Mutations in a nanobody designed against a Paracoccus DUF3168 domain-containing protein

The target is a DUF3168 domain-containing protein from Paracoccus, possibly one domain of it: MAHYRSTFRAAVRGALSADPHFLGVDVLKIWPGSIDDTALPVIGVLTPQEPSQRDSQTSVTRLTLLQVALRRKGGEGIEDQLDEDSHRIEAQVLTALRSPEVAVTLEDTSIVSHSQSRAYVGTLVMSFRVQTWQPEPTLS

The starting nanobody, numbered sequentially along its chain, is: EVQLVESGGGQVETGGSLRLSCQASGSLDSINVVAWFRQRPGKEREFVATISLDFDYLTYGSSVKGRFTISRDNAKSTVYLQMNSLKPEDTAVYYCYAKVKKVESWGQGTQVTVSS

This is the structural model for those sequences.
């Protein structure tokens, strides 16, 4: 059985990769440290942080940070395109992850764009809080 | 670039079924996404169905959901579109699409005609 964070990442990657809005976008398995312009556009899904708090003697509240990062080149309309991307990403993440046992909210949307030579490069990072309640792990 | 060959088009009566095939040149393991699009007479090309081969995930257009099924056979390097309960508005040229990283490939199209 896959770890629950691996399950979150897989579900979101699957949903995004099959969304016709993102067919021209490469959904990466691992977000690399640097990305060549020729590899754009790309999407990555990460779970880099997880605050946790014990909520009973045998249960832990897990507050998984799930981030979706998208990077693309475009023209003068790059910011409007990233807004449209953010709308689709939000809908896909909420749909893919929400259940009676999994609470999901969008906490932050960060958009940065800059010109590079004759094109604009935009980076969108969306940060979701995925709240679950897990039993404390045991070794037996 | 991947070569794509569609087959299985033809004429069928309303309520009938057809199975379209899209055979790729090479292993499906090297392909990220396969999709079907269609172009109805006088209309723009529209999305029909997608299979993400990387993540084993499926998506359907709203007008075909519940009637069409996309699937694959890795041994034959083929993706299928099973079309059931066909309607006259499904009449179109159906195109197979594949993506390897950022390289997009299209098939030549296969005609599907649904008569009343």

All structures and effects described here come from computational prediction, and none has been confirmed by experiment.

Within the binder, the Y57A mutation increases predicted affinity for the target. Tyr57, in CDR2, lies against target Gly14, Ala15 and Ala18, whereas alanine keeps only the contact with Gly14. The lost contacts do not explain the gain, although a small side chain may let CDR2 settle more easily against the target helix. This mutant replaces the starting design as the incumbent.

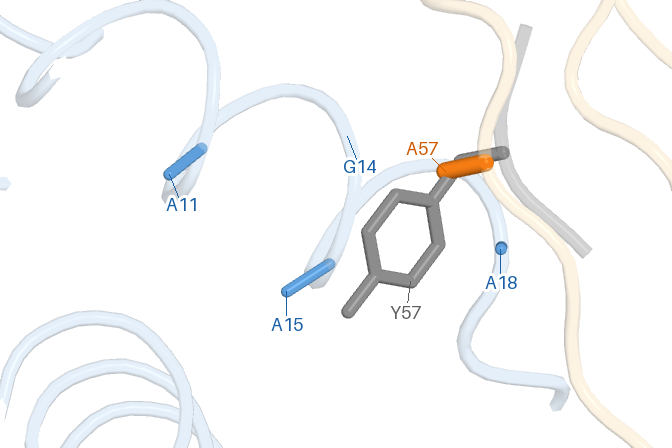
Y57A beside target Gly14, Ala15 and Ala18, with the old side chain in gray, the new one in orange and target residues in blue. Here and below, any dashes link polar atoms that lie close in one sampled model; a bond that most other predictions lack is treated as absent in the text.

For the L58I and K102T mutant, the predicted result is a gain in binding over the incumbent. In CDR2, residue 58 only grazes target Ala18 as either leucine or isoleucine. In CDR3, Lys102 rests on target Ala39 and Leu40, while the shorter threonine meets Pro41. Binder Lys99 also gains contact with target Gly24, and binder Asp54 loses its salt bridge to target Lys29. Neither mutation can be credited alone, and both are carried forward.

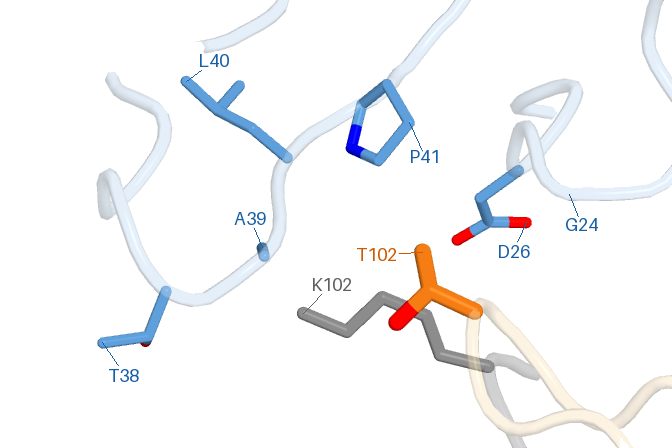
K102T near target Ala39, Leu40 and Pro41.

Under the T50W mutation, interaction with the target is predicted to be strongly disfavoured. Thr50, in CDR2, sits against target Ala18, and with tryptophan there the complex cannot be modelled reliably. The indole is probably too large for the space beside the helix.

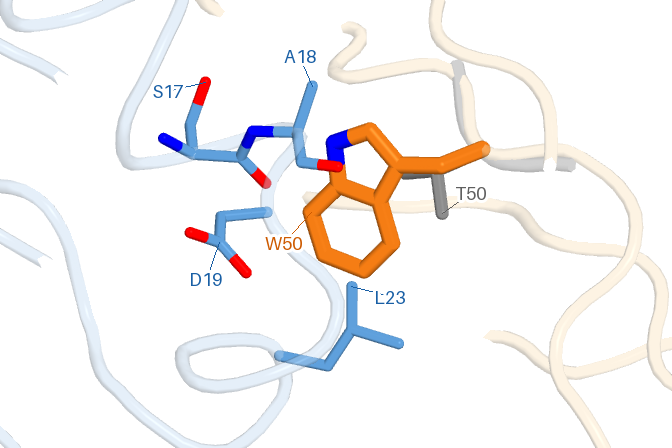
T50W overlaid on the incumbent's pose, near target Ser17, Ala18 and Leu23.

The V33Q and T50Y mutant is predicted to bind the target much worse. In the incumbent, Val33 of CDR1 lightly brushes target Ser17 and Leu23, and Thr50 contacts Ala18. The mutant has no dependable binding arrangement. A second aromatic residue at position 50 fits the idea of crowding, but the longer, polar Gln33 may also contribute.

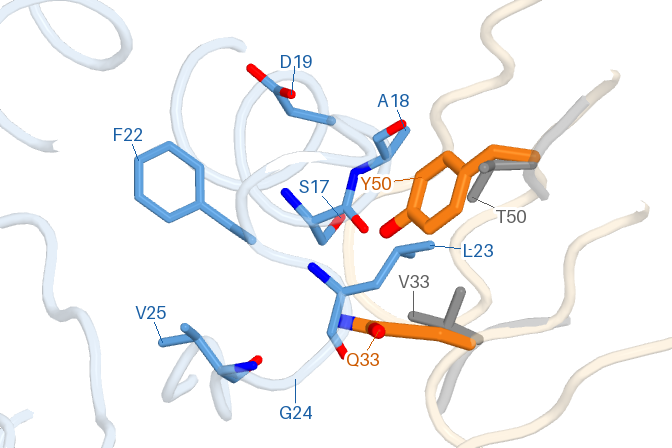
T50Y and V33Q overlaid on the incumbent's pose, near target Ser17, Ala18 and Leu23.

Versus the incumbent, the D54Y and F55Y mutant binds far worse in the prediction. Both positions are in CDR2. Tyr54 keeps the aspartate's contact with target Lys29 and adds a hydrogen bond to it. Phe55 covers target Arg13, Gly14, Ser17, Val27 and Lys29; Tyr55 gives up Lys29 but hydrogen-bonds to the Val27 backbone. Binder Lys99 also gains a bond to the target Leu23 backbone. These contacts leave the loss unexplained, and show that added hydrogen bonds do not guarantee a better design.

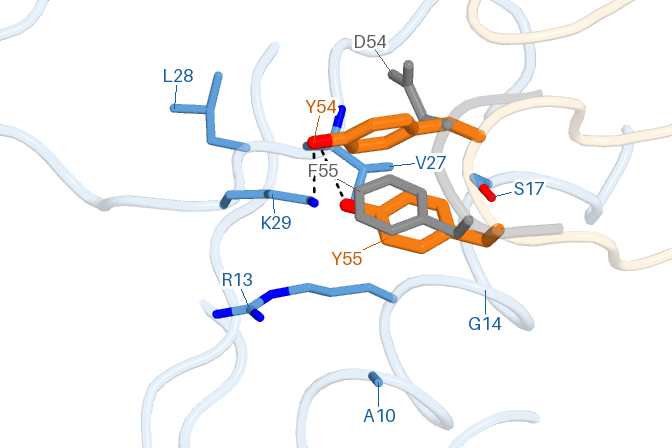
F55Y and D54Y near target Arg13, Ser17, Val27 and Lys29.

Modelled binding after S52T deteriorates sharply. Ser52, in CDR2, lies against target Ser17 and hydrogen-bonds to it. Threonine retains a hydroxyl, yet the mutant cannot be placed on the target with confidence. Its extra methyl group may not fit, or may turn the hydroxyl away from its partner.

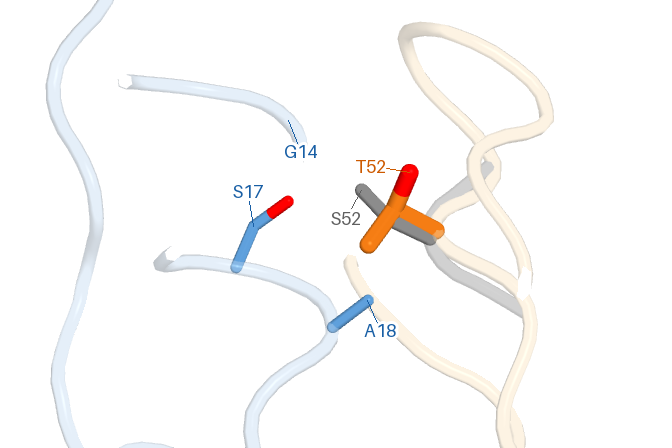
S52T overlaid on the incumbent's pose, near target Gly14, Ser17 and Ala18.

Together, S52G and I58V greatly decrease the binder's predicted affinity, and no reliable complex emerges. Glycine removes the hydroxyl that bonds to target Ser17 and makes the loop more flexible, while valine shortens a side chain with only marginal contact to Ala18. Position 52 is the likelier cause, though the two mutations are not separated here.

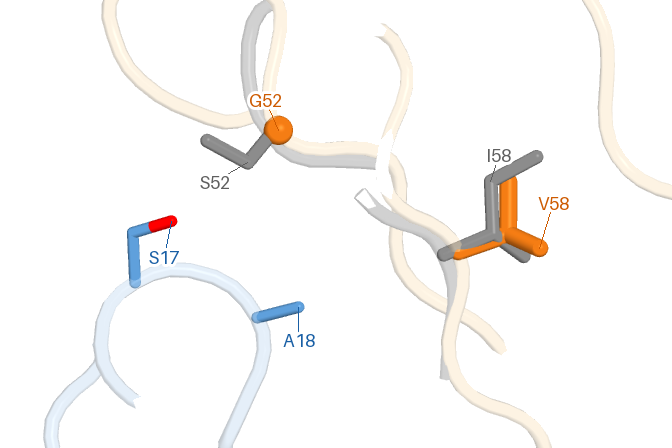
S52G and I58V overlaid on the incumbent's pose, near target Ser17 and Ala18.

For the A57F and T102M mutant, the computed result is a large loss of binding relative to the incumbent. Phe57 extends from target Gly14 to Ala15 and Ala18, much as the original tyrosine does. Met102 trades the threonine's firm contact with target Pro41 for glancing ones with Gly24, Ala39, Leu40 and Pro41. Either mutation could be responsible, but the result agrees with a preference for a small residue at position 57.

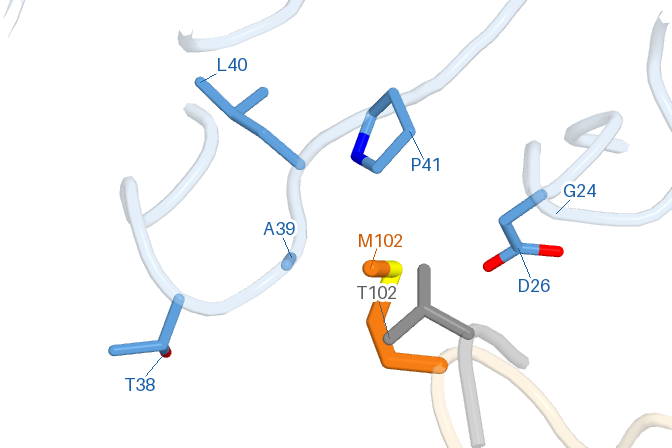
T102M near target Gly24, Ala39, Leu40 and Pro41.

With V33S and T50L, interaction with the target is expected to be essentially unaffected. Ser33 still skims target Ser17 but loses the valine's slight contact with Leu23, while Leu50 keeps the contact with Ala18 and reaches Leu23 as well. The effects may offset each other. At least alongside Ser33, position 50 accepts a medium aliphatic side chain, which suits these nonpolar neighbours. The incumbent is retained.

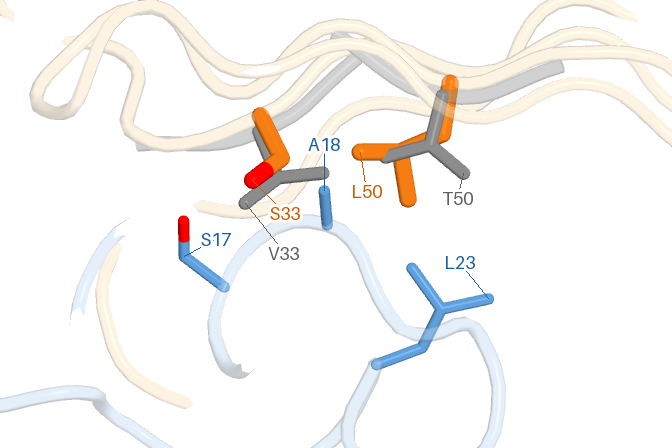
T50L and V33S near target Ser17, Ala18 and Leu23.

The K99R mutant is predicted to bind the target better. Lys99, in CDR3, contacts target Leu23 and Gly24 and hydrogen-bonds to the Val25 backbone. Arginine stays against Gly24, bonds to the backbones of both Leu23 and Val25, and forms a salt bridge with Asp26. Its guanidinium group can donate hydrogen bonds in several directions, which plausibly suits a loop offering exposed carbonyls beside an acid. Binder Ala35 and Thr50 also come into contact with target Leu23, although binder Asp54 now lies near the like-charged target Asp26. This mutant becomes the incumbent.

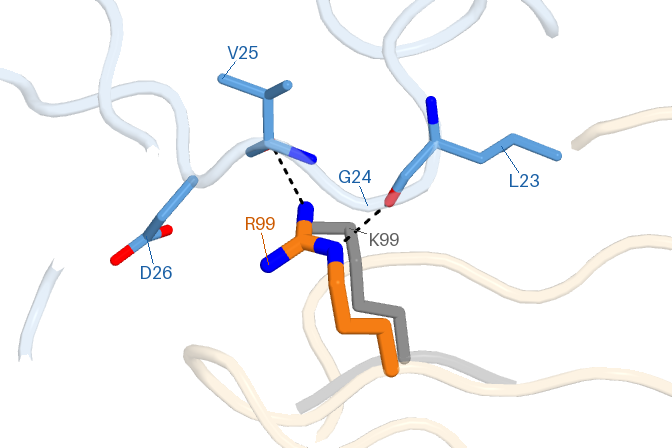
K99R beside target Leu23, Gly24, Val25 and Asp26.

Compared with the incumbent, the A57Y and Y97Q mutant has much weaker predicted binding. The restored Tyr57 touches target Ala15 as well as Gly14. In CDR3, Tyr97 lies against target Leu23 and hydrogen-bonds to its backbone; glutamine keeps the contact without the bond. Binder Lys101 gains contact with target Asp26, but binder Ala35 and Thr50 leave Leu23. Undoing Y57A probably costs something, and losing the ring at position 97 may add to it.

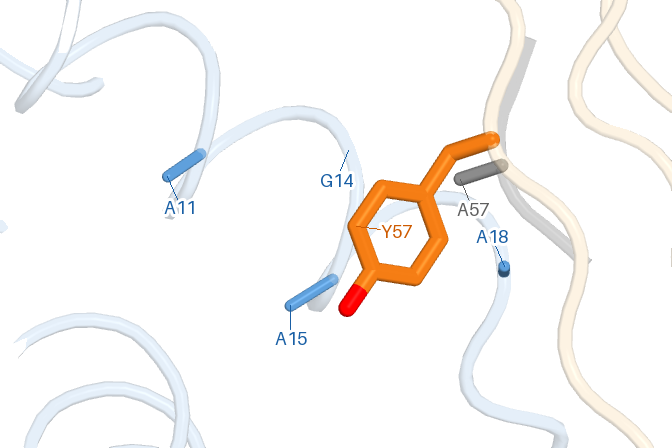
A57Y near target Gly14, Ala15 and Ala18.

Predicted binding after T59R remains comparable. Thr59, in CDR2, contacts target Ala18 and hydrogen-bonds to its backbone. Arginine gives up that bond but extends to target Pro20 and forms a salt bridge with Asp19. It also approaches the positively charged target Arg88, and binder Ala35 loses contact with target Leu23. The gains and costs appear to cancel, and Thr59 stays.

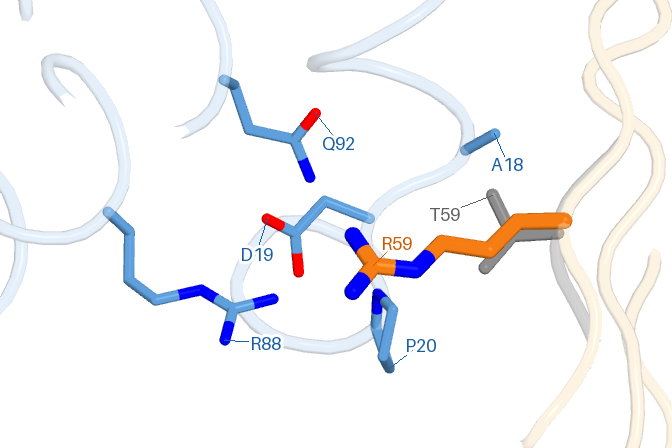
T59R near target Ala18, Asp19, Pro20 and Arg88.

The R99Y mutation markedly lowers the binder's predicted affinity. Tyrosine lies along target Gly24, Val25 and Asp26 and bonds to the Gly24 backbone, but the salt bridge and the arginine's bonds to Leu23 and Val25 are gone. The hydrogen bond from binder Tyr97 shifts from target Leu23 to Gly24, and binder Ala35 and Thr50 lose contact with Leu23. A neutral ring seems a poor substitute for a positively charged donor on this loop.

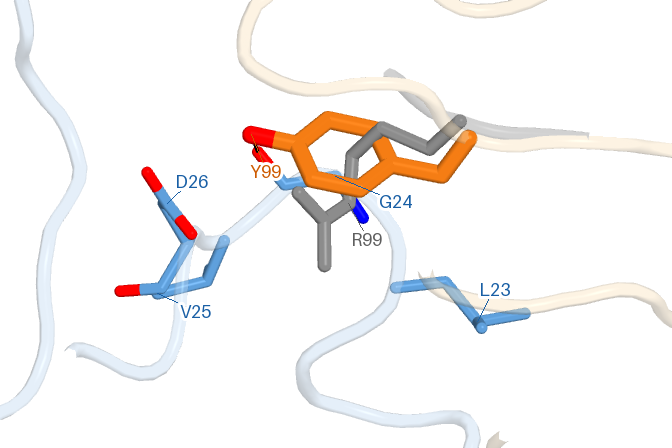
R99Y beside target Leu23, Gly24, Val25 and Asp26.

For the Y97F mutant, the prediction is parity in binding with the incumbent. Phenylalanine remains against target Leu23 but lacks the hydroxyl that bonds to its backbone. That bond therefore seems dispensable, with the ring supplying most of the benefit. The incumbent keeps Tyr97.

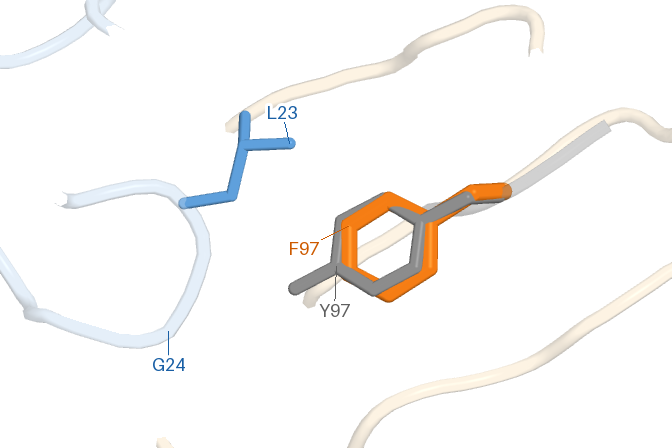
Y97F beside target Leu23 and Gly24.

With A35I and Y97Q, modelled interaction with the target is heavily disfavoured, and the binder finds no trustworthy placement. Ala35, in CDR1, and Tyr97 both contact target Leu23 in the incumbent. Isoleucine may crowd that leucine while glutamine removes the ring beside it. Neither mutation is tested alone, so their shares are unknown.

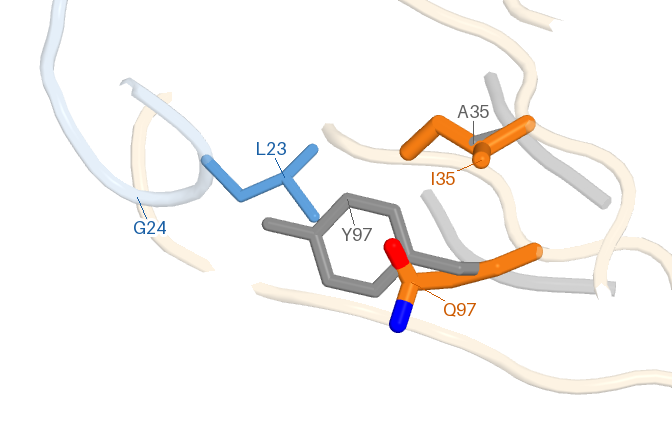
A35I and Y97Q overlaid on the incumbent's pose, near target Leu23 and Gly24.

The Y97R mutant is expected to bind the target worse. Like tyrosine, arginine contacts target Leu23 and bonds to its backbone. However, binder Val33 and Ala35 lose their contacts with Leu23, even as binder Thr102 gains one with target Pro41. Taken with Y97F, this suggests that a rigid aromatic surface beside the leucine matters more than the hydrogen bond.

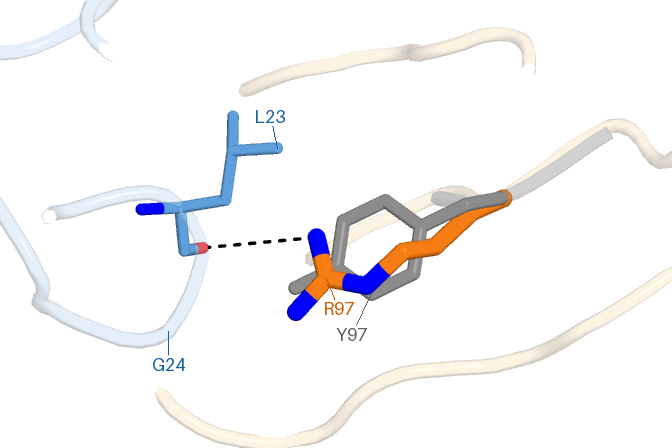
Y97R beside target Leu23 and Gly24.

Versus the incumbent, the T59M and R99F mutant is computed to bind far worse. Met59 spans target Ala18, Asp19 and Pro20 without the threonine's backbone bond, although binder Thr50 now bonds to the Ala18 backbone. Phe99 lies along target Gly24, Val25 and Asp26 with no hydrogen bonds or salt bridge, and binder Ala35 and Thr50 again leave target Leu23. The resemblance to R99Y points to position 99, but Met59 may contribute.

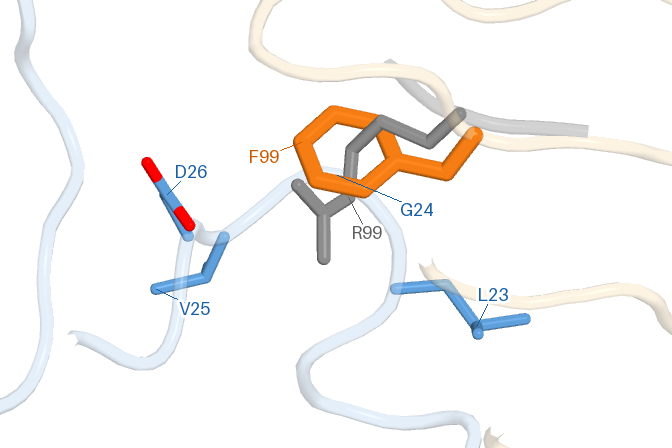
R99F beside target Leu23, Gly24, Val25 and Asp26.

Predicted binding after T59P deteriorates severely, leaving no credible model of the complex. Proline cannot make the threonine's hydrogen bond to target Ala18, but the tolerated Arg59 lacks that bond too. More probably, proline's constrained backbone distorts the strand leading out of CDR2.

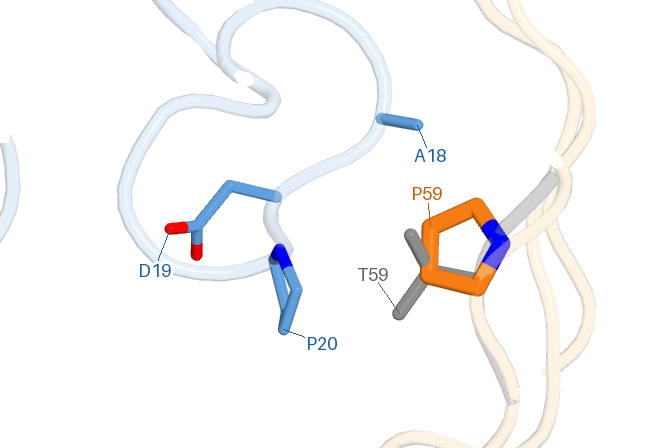
T59P overlaid on the incumbent's pose, near target Ala18, Asp19 and Pro20.

The best design overall carries Y57A, L58I, K102T and K99R. Its interface is modelled with confidence, and it is predicted to bind far better than the starting nanobody.

Its sequence is: EVQLVESGGGQVETGGSLRLSCQASGSLDSINVVAWFRQRPGKEREFVATISLDFDAITYGSSVKGRFTISRDNAKSTVYLQMNSLKPEDTAVYYCYARVKTVESWGQGTQVTVSS

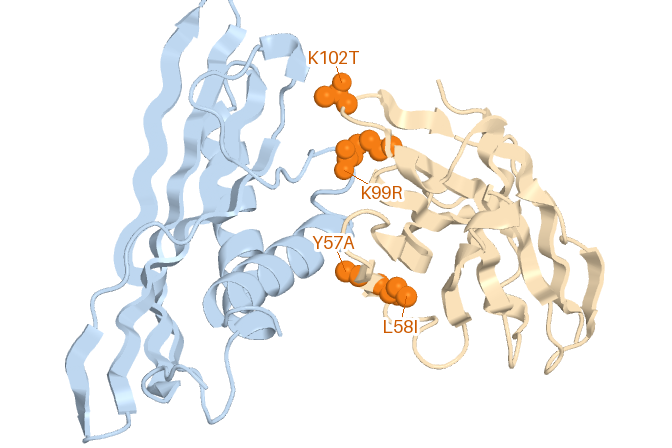
The whole final complex, with the target in pale blue, the binder in pale orange and the side chains that differ from the start as orange spheres.

On the target loop from Leu23 to Asp26, the predictions favor a binder that combines nonpolar contact with charged hydrogen bonding. Binder Val33, Ala35, Phe37, Thr50 and Tyr97 surround target Leu23, and binder Phe47 meets the nearby Pro20, although the framework phenylalanines are not varied here. Position 97 does best with an aromatic ring, either tyrosine or phenylalanine. Position 99 does best with arginine, which engages both the loop backbone and target Asp26; lysine is weaker in the predictions, and mutants with an aromatic residue there fare far worse.

Against the target helix bearing Gly14, Ser17 and Ala18, the predictions favor mostly compact side chains: serine at binder position 52 to bond with Ser17, alanine at 57, and threonine or possibly leucine at 50. Binder Phe55 covers the patch between this helix and target Val27 and Lys29. Position 59 accepts threonine or arginine, while Ile58 and Thr102 are supported only as a pair. The changes to avoid are aromatic residues at 50, 57 or 99, even a small enlargement of Ser52, a polar chain in place of the ring at 97, proline at 59, and paired tyrosines at 54 and 55.